Client: The target is a phage tail assembly protein from Faecalibacterium.

Target sequence: MEDKKLTLAPEVEEPETAEDTNELYIKFAKPYTFGDKTYTGIDLSGLEDVNGAVLKEAGRVVQKLNKGINPATVEMTMEYAVYMAHHVTNLPSDFFWGLRAPDLVSVKGAVVGFLYGGDGED

Starting minibinder: DDDDEDYRKYRKRLFKRLAKKFRKKFKRDKDFLKRNIPSDDEDLKEFESQYNKLLKVDPEDYDKLENIMEKLAILVKKLLAKLQ

Co-folded model of the target and the binder:
């Protein structure tokens, strides 16, 4: 049937690129080889489908890895972002830990921005 | 390179958007907390100080942006606990 989200955007004055309309696609600074594949980016759009159980489990994992962490900062940690990225892409956590630092920071920024940005991003 | 410039523009846009989301989120928190917490509360004063820093920070300075956001998140939870 109709794609309501795509259909409801015709009043937007500014044309968007595929990268702009998919804020959850992470572009890497340079091609990244992991295993026998080379990646120029990854798609984190699966974040839109996570539920509270996944968020709770991510928090539990981070607190086990970082005993004594302030609970208020759990969702802003690199470990949380890697867990979420791993969960929604099915790429192993070592994929993300092996990224060049700027690209891992971009992954974290996208995850944190999604969790706090929700409705009314404009 | 064109690839380097495209990547730099992408990251600039990403972090500008992130900062916009946090400025909006913490503006709502600021308005709520100021209505419900005495104005002389030391944690509220520190929250307002950090929020003003959030408004001024260069979004591309991610380390500084992240530091401010973490302080704000801690202060919000601390201040909300005073209301329970």
């Amino acid at each position: 049937m109709e794609d309501k989200k795509l259909t409801l955007a015709p009043e937007v004055e500014e044309p968007e690129t595929a990268e702009d309309t998919n804020e959850l696609y992470i572009k890497f600074a340079k091609p990244y080889t992991f295993g026998d594949k080379t990646y120029t980016g990854i798609d984190l759009s699966g974040l839109e489908d996570v539920n509270g159980a996944v968020l709770k489990e991510a928090g539990r994992v981070v607190q086990k890895l970082n005993k004594g962490i302030n609970p208020a900062t759990v969702e802003m940690t690199m470990e949380y972002a890697v867990y979420m990225a791993h969960h929604v892409t099915n790429l192993p956590s070592d994929f993300f830990w092996g990224l060049r630092a700027p690209d891992l920071v971009s992954v974290k920024g996208a995850v944190v921005g999604f969790l706090y940005g929700g409705d009314g991003e404009d | 390179d064109d690839d380097d410039e495209d990547y730099r523009k992408y990251r600039k846009r990403l972090f500008k958007r992130l900062a916009k989301k946090f400025r909006k989120k913490f503006k709502r928190d600021k308005d709520f907390l100021k209505r419900n917490i005495p104005s002389d509360d030391e944690d509220l004063k520190e929250f307002e100080s950090q929020y003003n820093k959030l408004l001024k920070v260069d979004p591309e300075d991610y380390d500084k942006l992240e530091n401010i956001m973490e302080k704000l998140a801690i202060l919000v939870k601390k201040l909300l606990a005073k209301l329970q």

All structures and binding effects here are predictions from computer models of the interface, not measurements.

The first trial is Lys21His, in the binder's first helix. The lysine forms a salt bridge with target Glu23, hydrogen-bonds to the Gly113 backbone and lies against Gly117.

Consultant: Predicted binding is reduced, so the starting design remains the parent. The variant cannot be placed reliably. Histidine is shorter and mostly neutral, which probably makes it a poor partner for target Glu23.

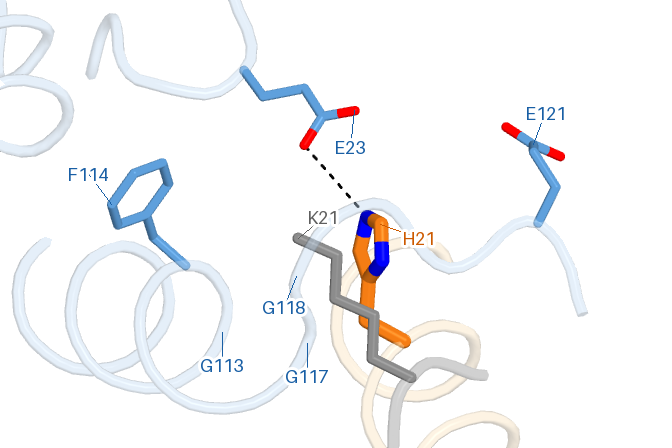
Lys21His near target Glu23, Gly113 and Gly117, with the old side chain gray, the new one orange and target residues blue. In every panel, a dashed line is a polar contact in that particular model; a bond that most other predictions lack is treated as absent in the text.

Client: What about Glu66Lys, in the third helix? The glutamate pairs with target Lys108.

Consultant: It ranks lower and is dropped. The binding geometry is uncertain, but reversing the charge would plausibly turn attraction to target Lys108 into repulsion.

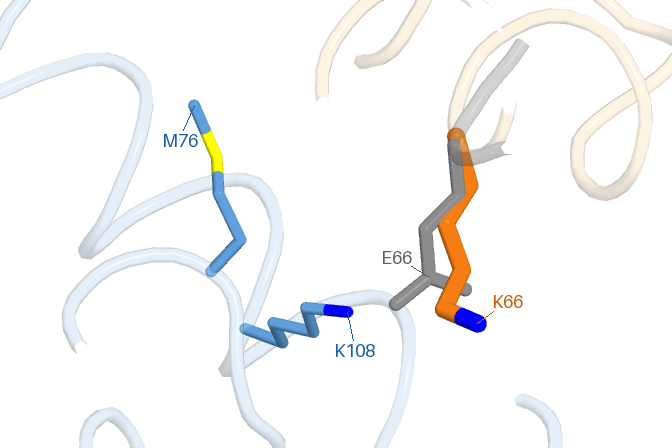
Glu66Lys with target Met76 and Lys108.

Client: In the same helix, Ala73Leu replaces a residue that only grazes target Ala72 and Met76.

Consultant: The modelled interaction gets stronger, and this becomes the parent. Leucine rests against target Met76 and Tyr116, and binder Glu66 also gains contact with Met76. The larger side chain seems to fill hydrophobic space that alanine leaves open.

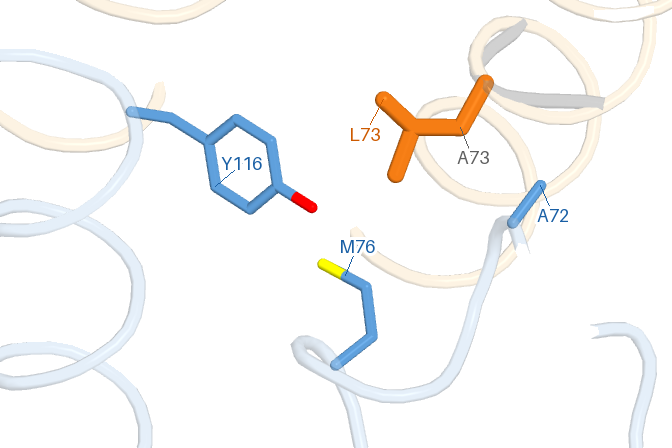
Ala73Leu with target Ala72, Met76 and Tyr116.

Client: Next is Leu14Ile, in the first helix, where leucine sits against target Ser106 and Ala110.

Consultant: That is computed to be unfavorable, and the parent stays. Isoleucine only brushes target Ile26 and Ser106, while binder Arg13 loses contact with target Asp20. Branching closer to the backbone may fit less snugly in this parent.

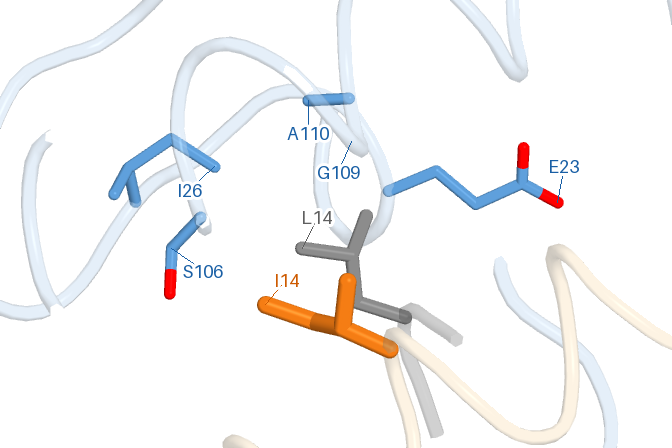
Leu14Ile with target Ile26, Ser106 and Ala110.

Client: And Tyr10Asn, one turn earlier? The tyrosine contacts target Ile26 and Lys27 and hydrogen-bonds to the Tyr25 backbone.

Consultant: Predicted binding is improved, so Asn10 is carried forward. It keeps those contacts and also bonds to the target's Lys27 backbone. A compact amide can both donate and accept hydrogen bonds, which likely suits this strand. Binder Asp6 gains contact with target Lys27, although binder Tyr7, Arg11 and Arg13 lose interactions with target Asp103, Pro102 and Asp20, respectively.

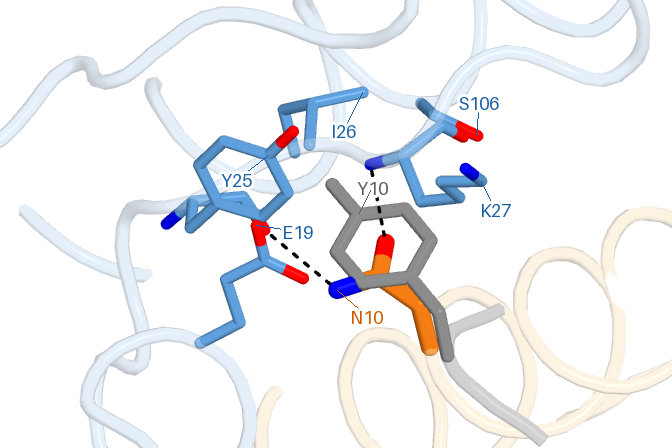
Tyr10Asn with target Tyr25, Ile26 and Lys27.

Client: How does Tyr62Lys fare? This third-helix tyrosine leans on target Val105.

Consultant: It ranks far lower and is discarded. Lysine still reaches target Val105, but binder Lys24 loses a salt bridge to target Asp122, and binder Ile74 leaves target Asn70. A ring probably covers the hydrophobic valine better than a slender, charged chain does.

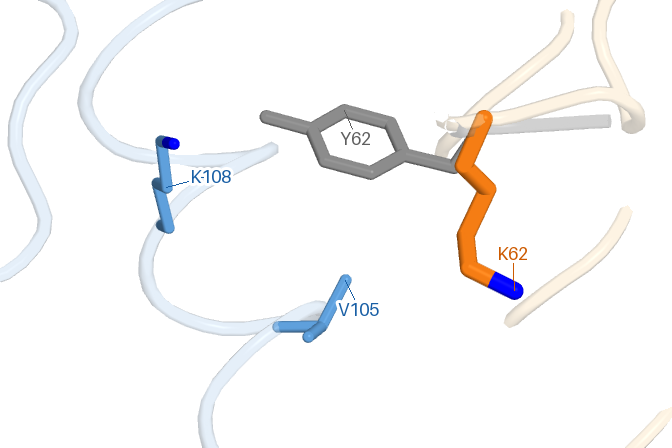
Tyr62Lys with target Val105 and Lys108.

Client: Then Arg17Pro, in the first helix, where arginine lies against target Glu23.

Consultant: This is predicted to weaken binding greatly, so Arg17 stays. No dependable arrangement emerges. Proline removes a positive charge beside the glutamate and lacks the backbone NH a helix needs, so it may distort the binding surface.

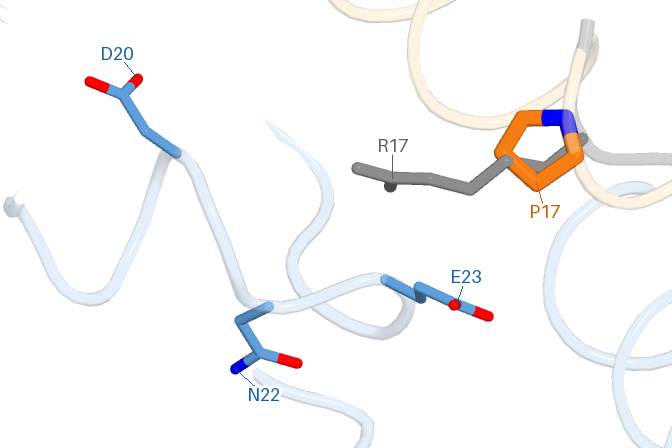
Arg17Pro with target Asp20, Asn22 and Glu23.

Client: Further along that helix is Phe22Met. The ring contacts target Val112 and Tyr116.

Consultant: It ranks higher and gives us a new parent. Methionine retains only target Tyr116. Binder Glu66 gains contact with target Met76, while binder Lys21 loses its bond to the target's Gly113 backbone. A flexible side chain might settle more easily here, but the contacts don't explain the gain.

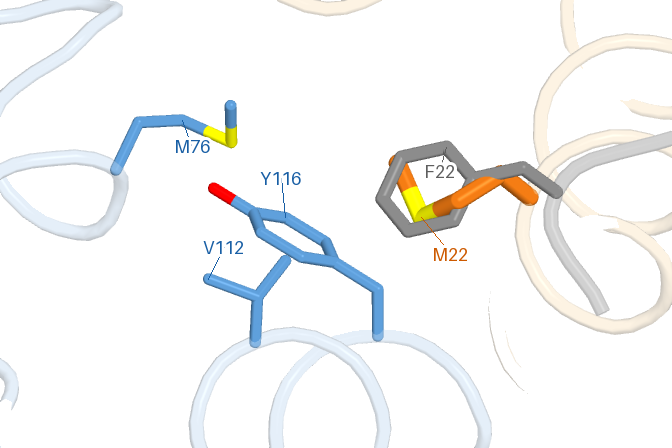
Phe22Met with target Met76, Val112 and Tyr116.

Client: Now Asn10Met, Leu18Ser, Glu70Arg and Ile74Met together. On the target, Asn10 bonds to the Tyr25 and Lys27 backbone and Leu18 touches Val112. Glu70 meets the target's Thr73 and Met76, and Ile74 its Asn70 and Thr73.

Consultant: The modelled interaction gets much weaker, and none is kept. The binder's placement is unresolved. Met10 cannot reproduce the amide's hydrogen bonds and Ser18 offers little hydrophobic surface, but no edit can be singled out.

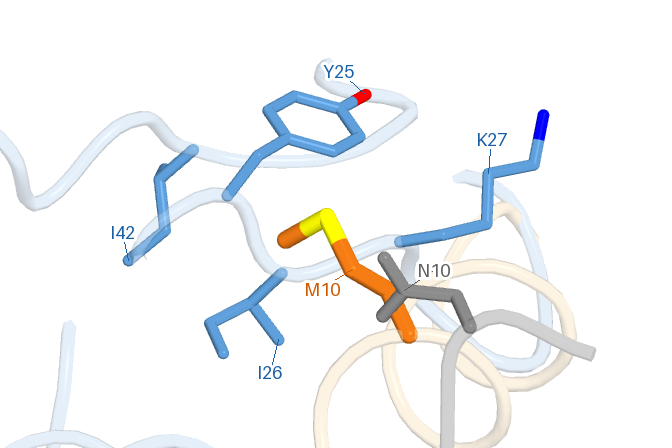
Asn10Met with target Tyr25, Ile26 and Lys27.

Client: What about Asp1Ser, Leu14Ile, Lys21Arg and Lys77His together? Asp1 has no lasting target contact, and Leu14 now touches target Ile26, Ser106 and Ala110. Lys21 pairs with target Glu23 and lies over Gly113 and Gly117, while Lys77 meets target Ala72.

Consultant: The combination is computed to be favorable, and all four enter the parent. Ser1 stays free, Ile14 contacts target Ile26, Gly109 and Ala110, and His77 keeps target Ala72. Arg21 retains target Glu23 and Gly117 and restores the Gly113 backbone bond. Binder Phe15 gains target Ser106, while binder Ile74 loses target Asn70.

Arginine's extra hydrogen-bond donors may help, but the credit belongs to the group. Leu14Ile ranked lower alone, so it either fits better in this setting or is offset by the other edits.

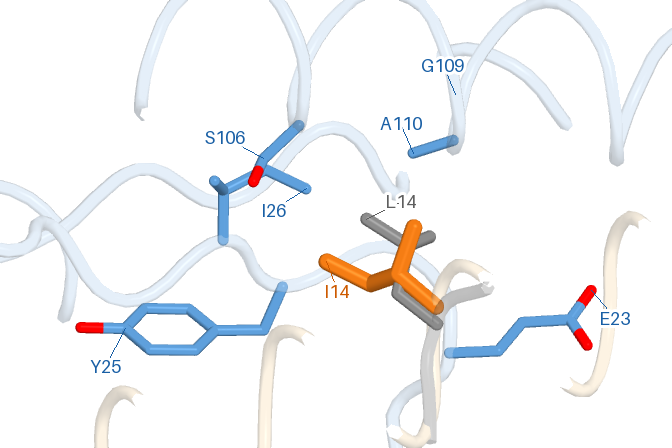
Leu14Ile with target Ile26, Gly109 and Ala110.

Client: Next come Arg17Lys, Arg21Gln, Arg28Phe and Tyr62Glu. Arg17 and Arg21 form salt bridges with target Glu23, Arg28 forms one with target Asp119, and Tyr62 covers target Val105.

Consultant: Predicted binding is reduced, and the parent stands. Lys17 keeps its salt bridge and Glu62 still touches target Val105. Gln21 rests on target Tyr116 and Gly117 without the salt bridge or backbone bond, and Phe28 finds no stable partner. Losing positive charges beside an acidic surface is a plausible cause, though losing the ring could also matter.

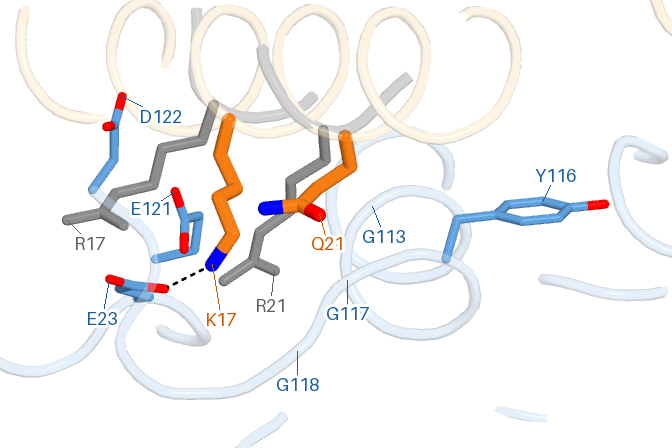
Arg21Gln and Arg17Lys with target Glu23, Tyr116 and Gly117.

Client: And Asp2Val, at the start of the first helix? The aspartate makes no persistent contact with the target.

Consultant: Predicted binding is essentially unchanged, so Asp2 remains. Valine doesn't engage the target either, which presumably explains why the chemistry matters so little.

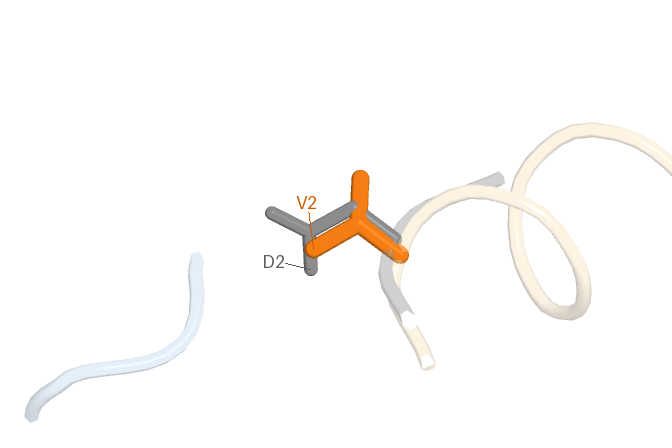
Asp2Val, with no target residue near enough to be drawn.

Client: In the third helix, Met69Ile changes a residue that rests on target Met76.

Consultant: It ranks about level with the parent and isn't adopted. Isoleucine makes the same contact, suggesting that either hydrophobic shape serves.

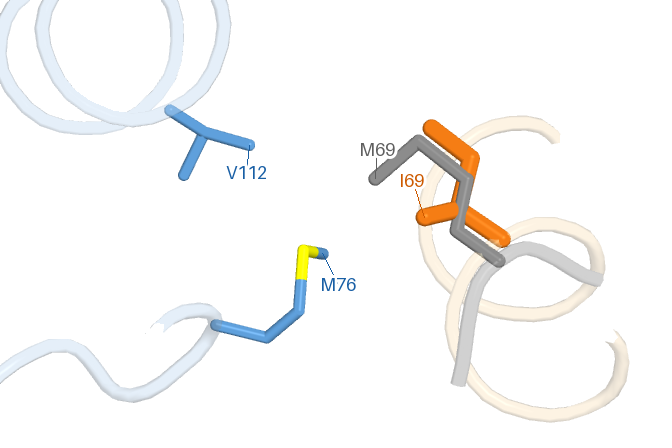
Met69Ile with target Met76 and Val112.

Client: What does Asp3Lys do? This first-helix aspartate forms a salt bridge with target Lys27.

Consultant: The modelled interaction is about the same, and we keep Asp3. The new lysine hardly meets target Lys27. The salt bridge probably contributes little, perhaps because water competes for charges near the helix end.

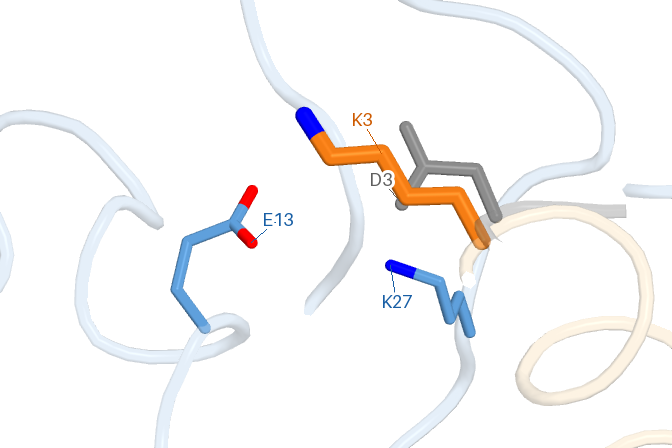
Asp3Lys with target Glu13 and Lys27.

Client: How about Arg21Trp? The arginine pairs with target Glu23, bonds to the Gly113 backbone and touches Gly117.

Consultant: It is computed to be strongly unfavorable, so Arg21 stays. Tryptophan lies against target Gly113, Phe114 and Gly117, and binder Leu18 also reaches Gly113, but both polar interactions vanish. Together with the histidine and glutamine variants, this suggests that the site needs a long, positive side chain more than extra bulk.

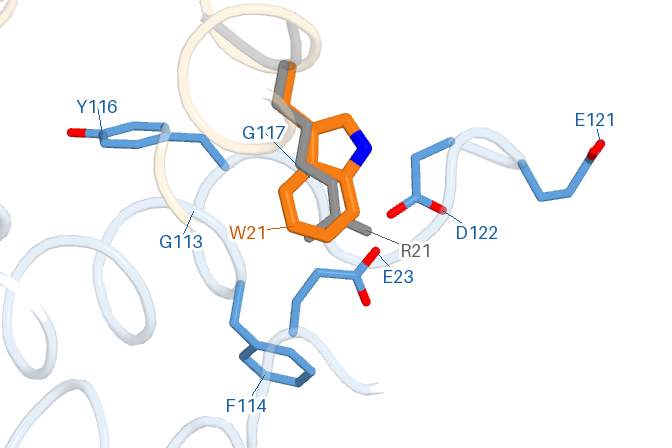
Arg21Trp with target Glu23, Gly113, Phe114 and Gly117.

Client: Also in the first helix is Arg11Val. This arginine hydrogen-bonds to target Ser106 and the Pro102 backbone.

Consultant: There is no clear change in predicted binding, and the parent is retained. Valine just skims target Ser106, while binder Leu18 gains contact with target Gly113. The lost bonds may be worth little, or the new contact may compensate.

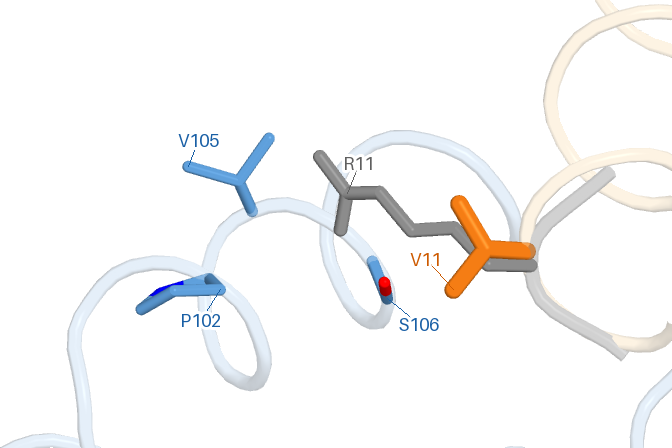
Arg11Val with target Pro102, Val105 and Ser106.

Client: Take Arg11Trp, Arg13Pro, Ile14Thr and Leu73Gly together. On the target, Arg11 bonds to Pro102 and Ser106, and Arg13 to the Asp20 and Asn22 backbone. Ile14 contacts the target's Ile26, Gly109 and Ala110, and Leu73 its Met76 and Tyr116.

Consultant: This set ranks far lower and is dropped. The model gives no trustworthy docking. Proline and glycine can destabilize helices, and Thr14 and Gly73 reduce hydrophobic surface, but their separate effects are unknown.

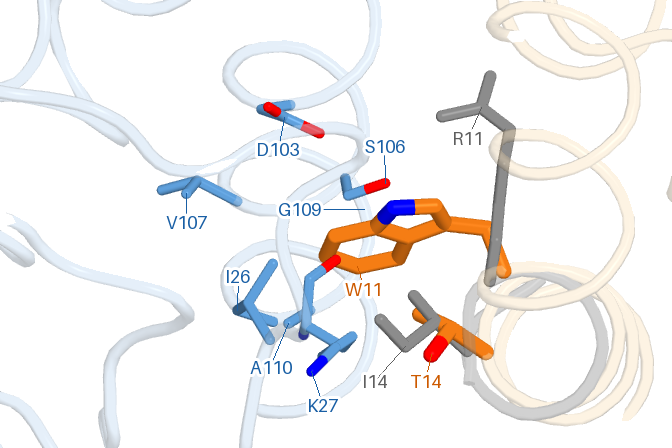
Arg11Trp and Ile14Thr with target Ile26, Ser106, Gly109 and Ala110.

Client: What about Asp3Glu, at the residue that pairs with target Lys27?

Consultant: Its computed effect is roughly neutral, so Asp3 stays. Glutamate makes only glancing contact with target Lys27, and binder Glu70 picks up target Thr73. As with lysine here, the salt bridge appears dispensable.

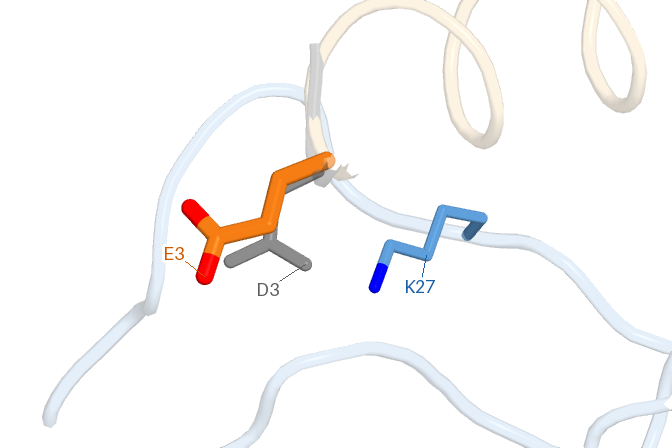
Asp3Glu with target Lys27.

Client: And Arg13Thr? This first-helix arginine bonds to the backbone of target Asp20 and Asn22.

Consultant: Predicted binding is effectively unchanged, leaving the parent in place. Threonine has no regular target contact, so those bonds to a loosely held stretch may add little, though the contacts alone don't settle why.

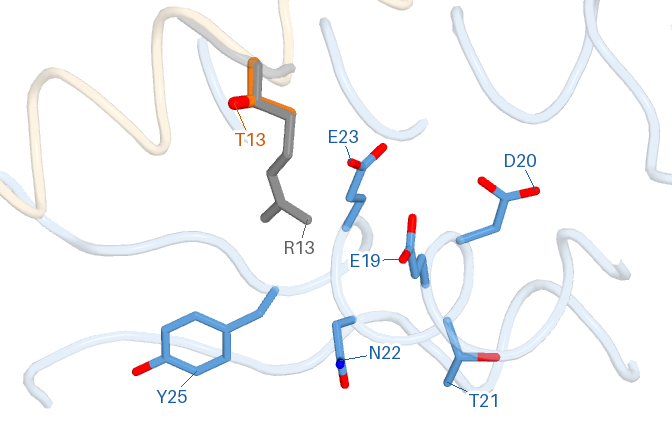
Arg13Thr with target Asp20 and Asn22.

Client: Which design comes out best overall?

Consultant: The current parent, carrying Asp1Ser, Tyr10Asn, Leu14Ile, Lys21Arg, Phe22Met, Ala73Leu and Lys77His. It ranks far higher than the start, and its interface is predicted with confidence.

Final sequence: SDDDEDYRKNRKRIFKRLAKRMRKKFKRDKDFLKRNIPSDDEDLKEFESQYNKLLKVDPEDYDKLENIMEKLLILVHKLLAKLQ

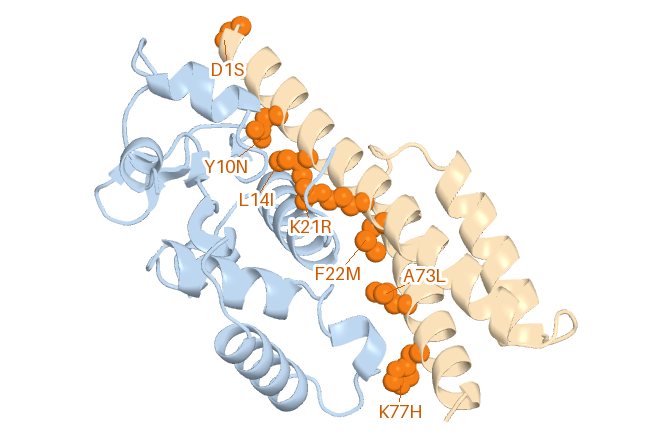
The final complex, with the target pale blue, the binder pale orange and side chains that differ from the start as orange spheres.

Client: So what does this target want from a binder?

Consultant: The predictions favor an interface carried by the first and third helices. In the first, they favor a compact amide at binder position 10 for the backbone of target Tyr25 and Lys27, and arginine or lysine at 21 for target Glu23. Arg17 adds another positive partner there. Hydrophobic residues at binder positions 14, 15 and 18 cover the target surface from Val105 to Val112, although the evidence on them is less direct. Methionine is preferred to phenylalanine at 22, beside target Tyr116.

In the third helix, they favor tyrosine at 62 over target Val105, glutamate at 66 opposite target Lys108, and leucine at 73 against target Met76 and Tyr116. Binder position 69 accepts methionine or isoleucine, and positions 2, 3, 11 and 13 tolerate the single edits tried.

They argue against proline within the first helix, losing the positive charge at 21, reversing the charge at 66, exchanging the ring at 62 for a charged side chain, and shrinking the leucine at 73.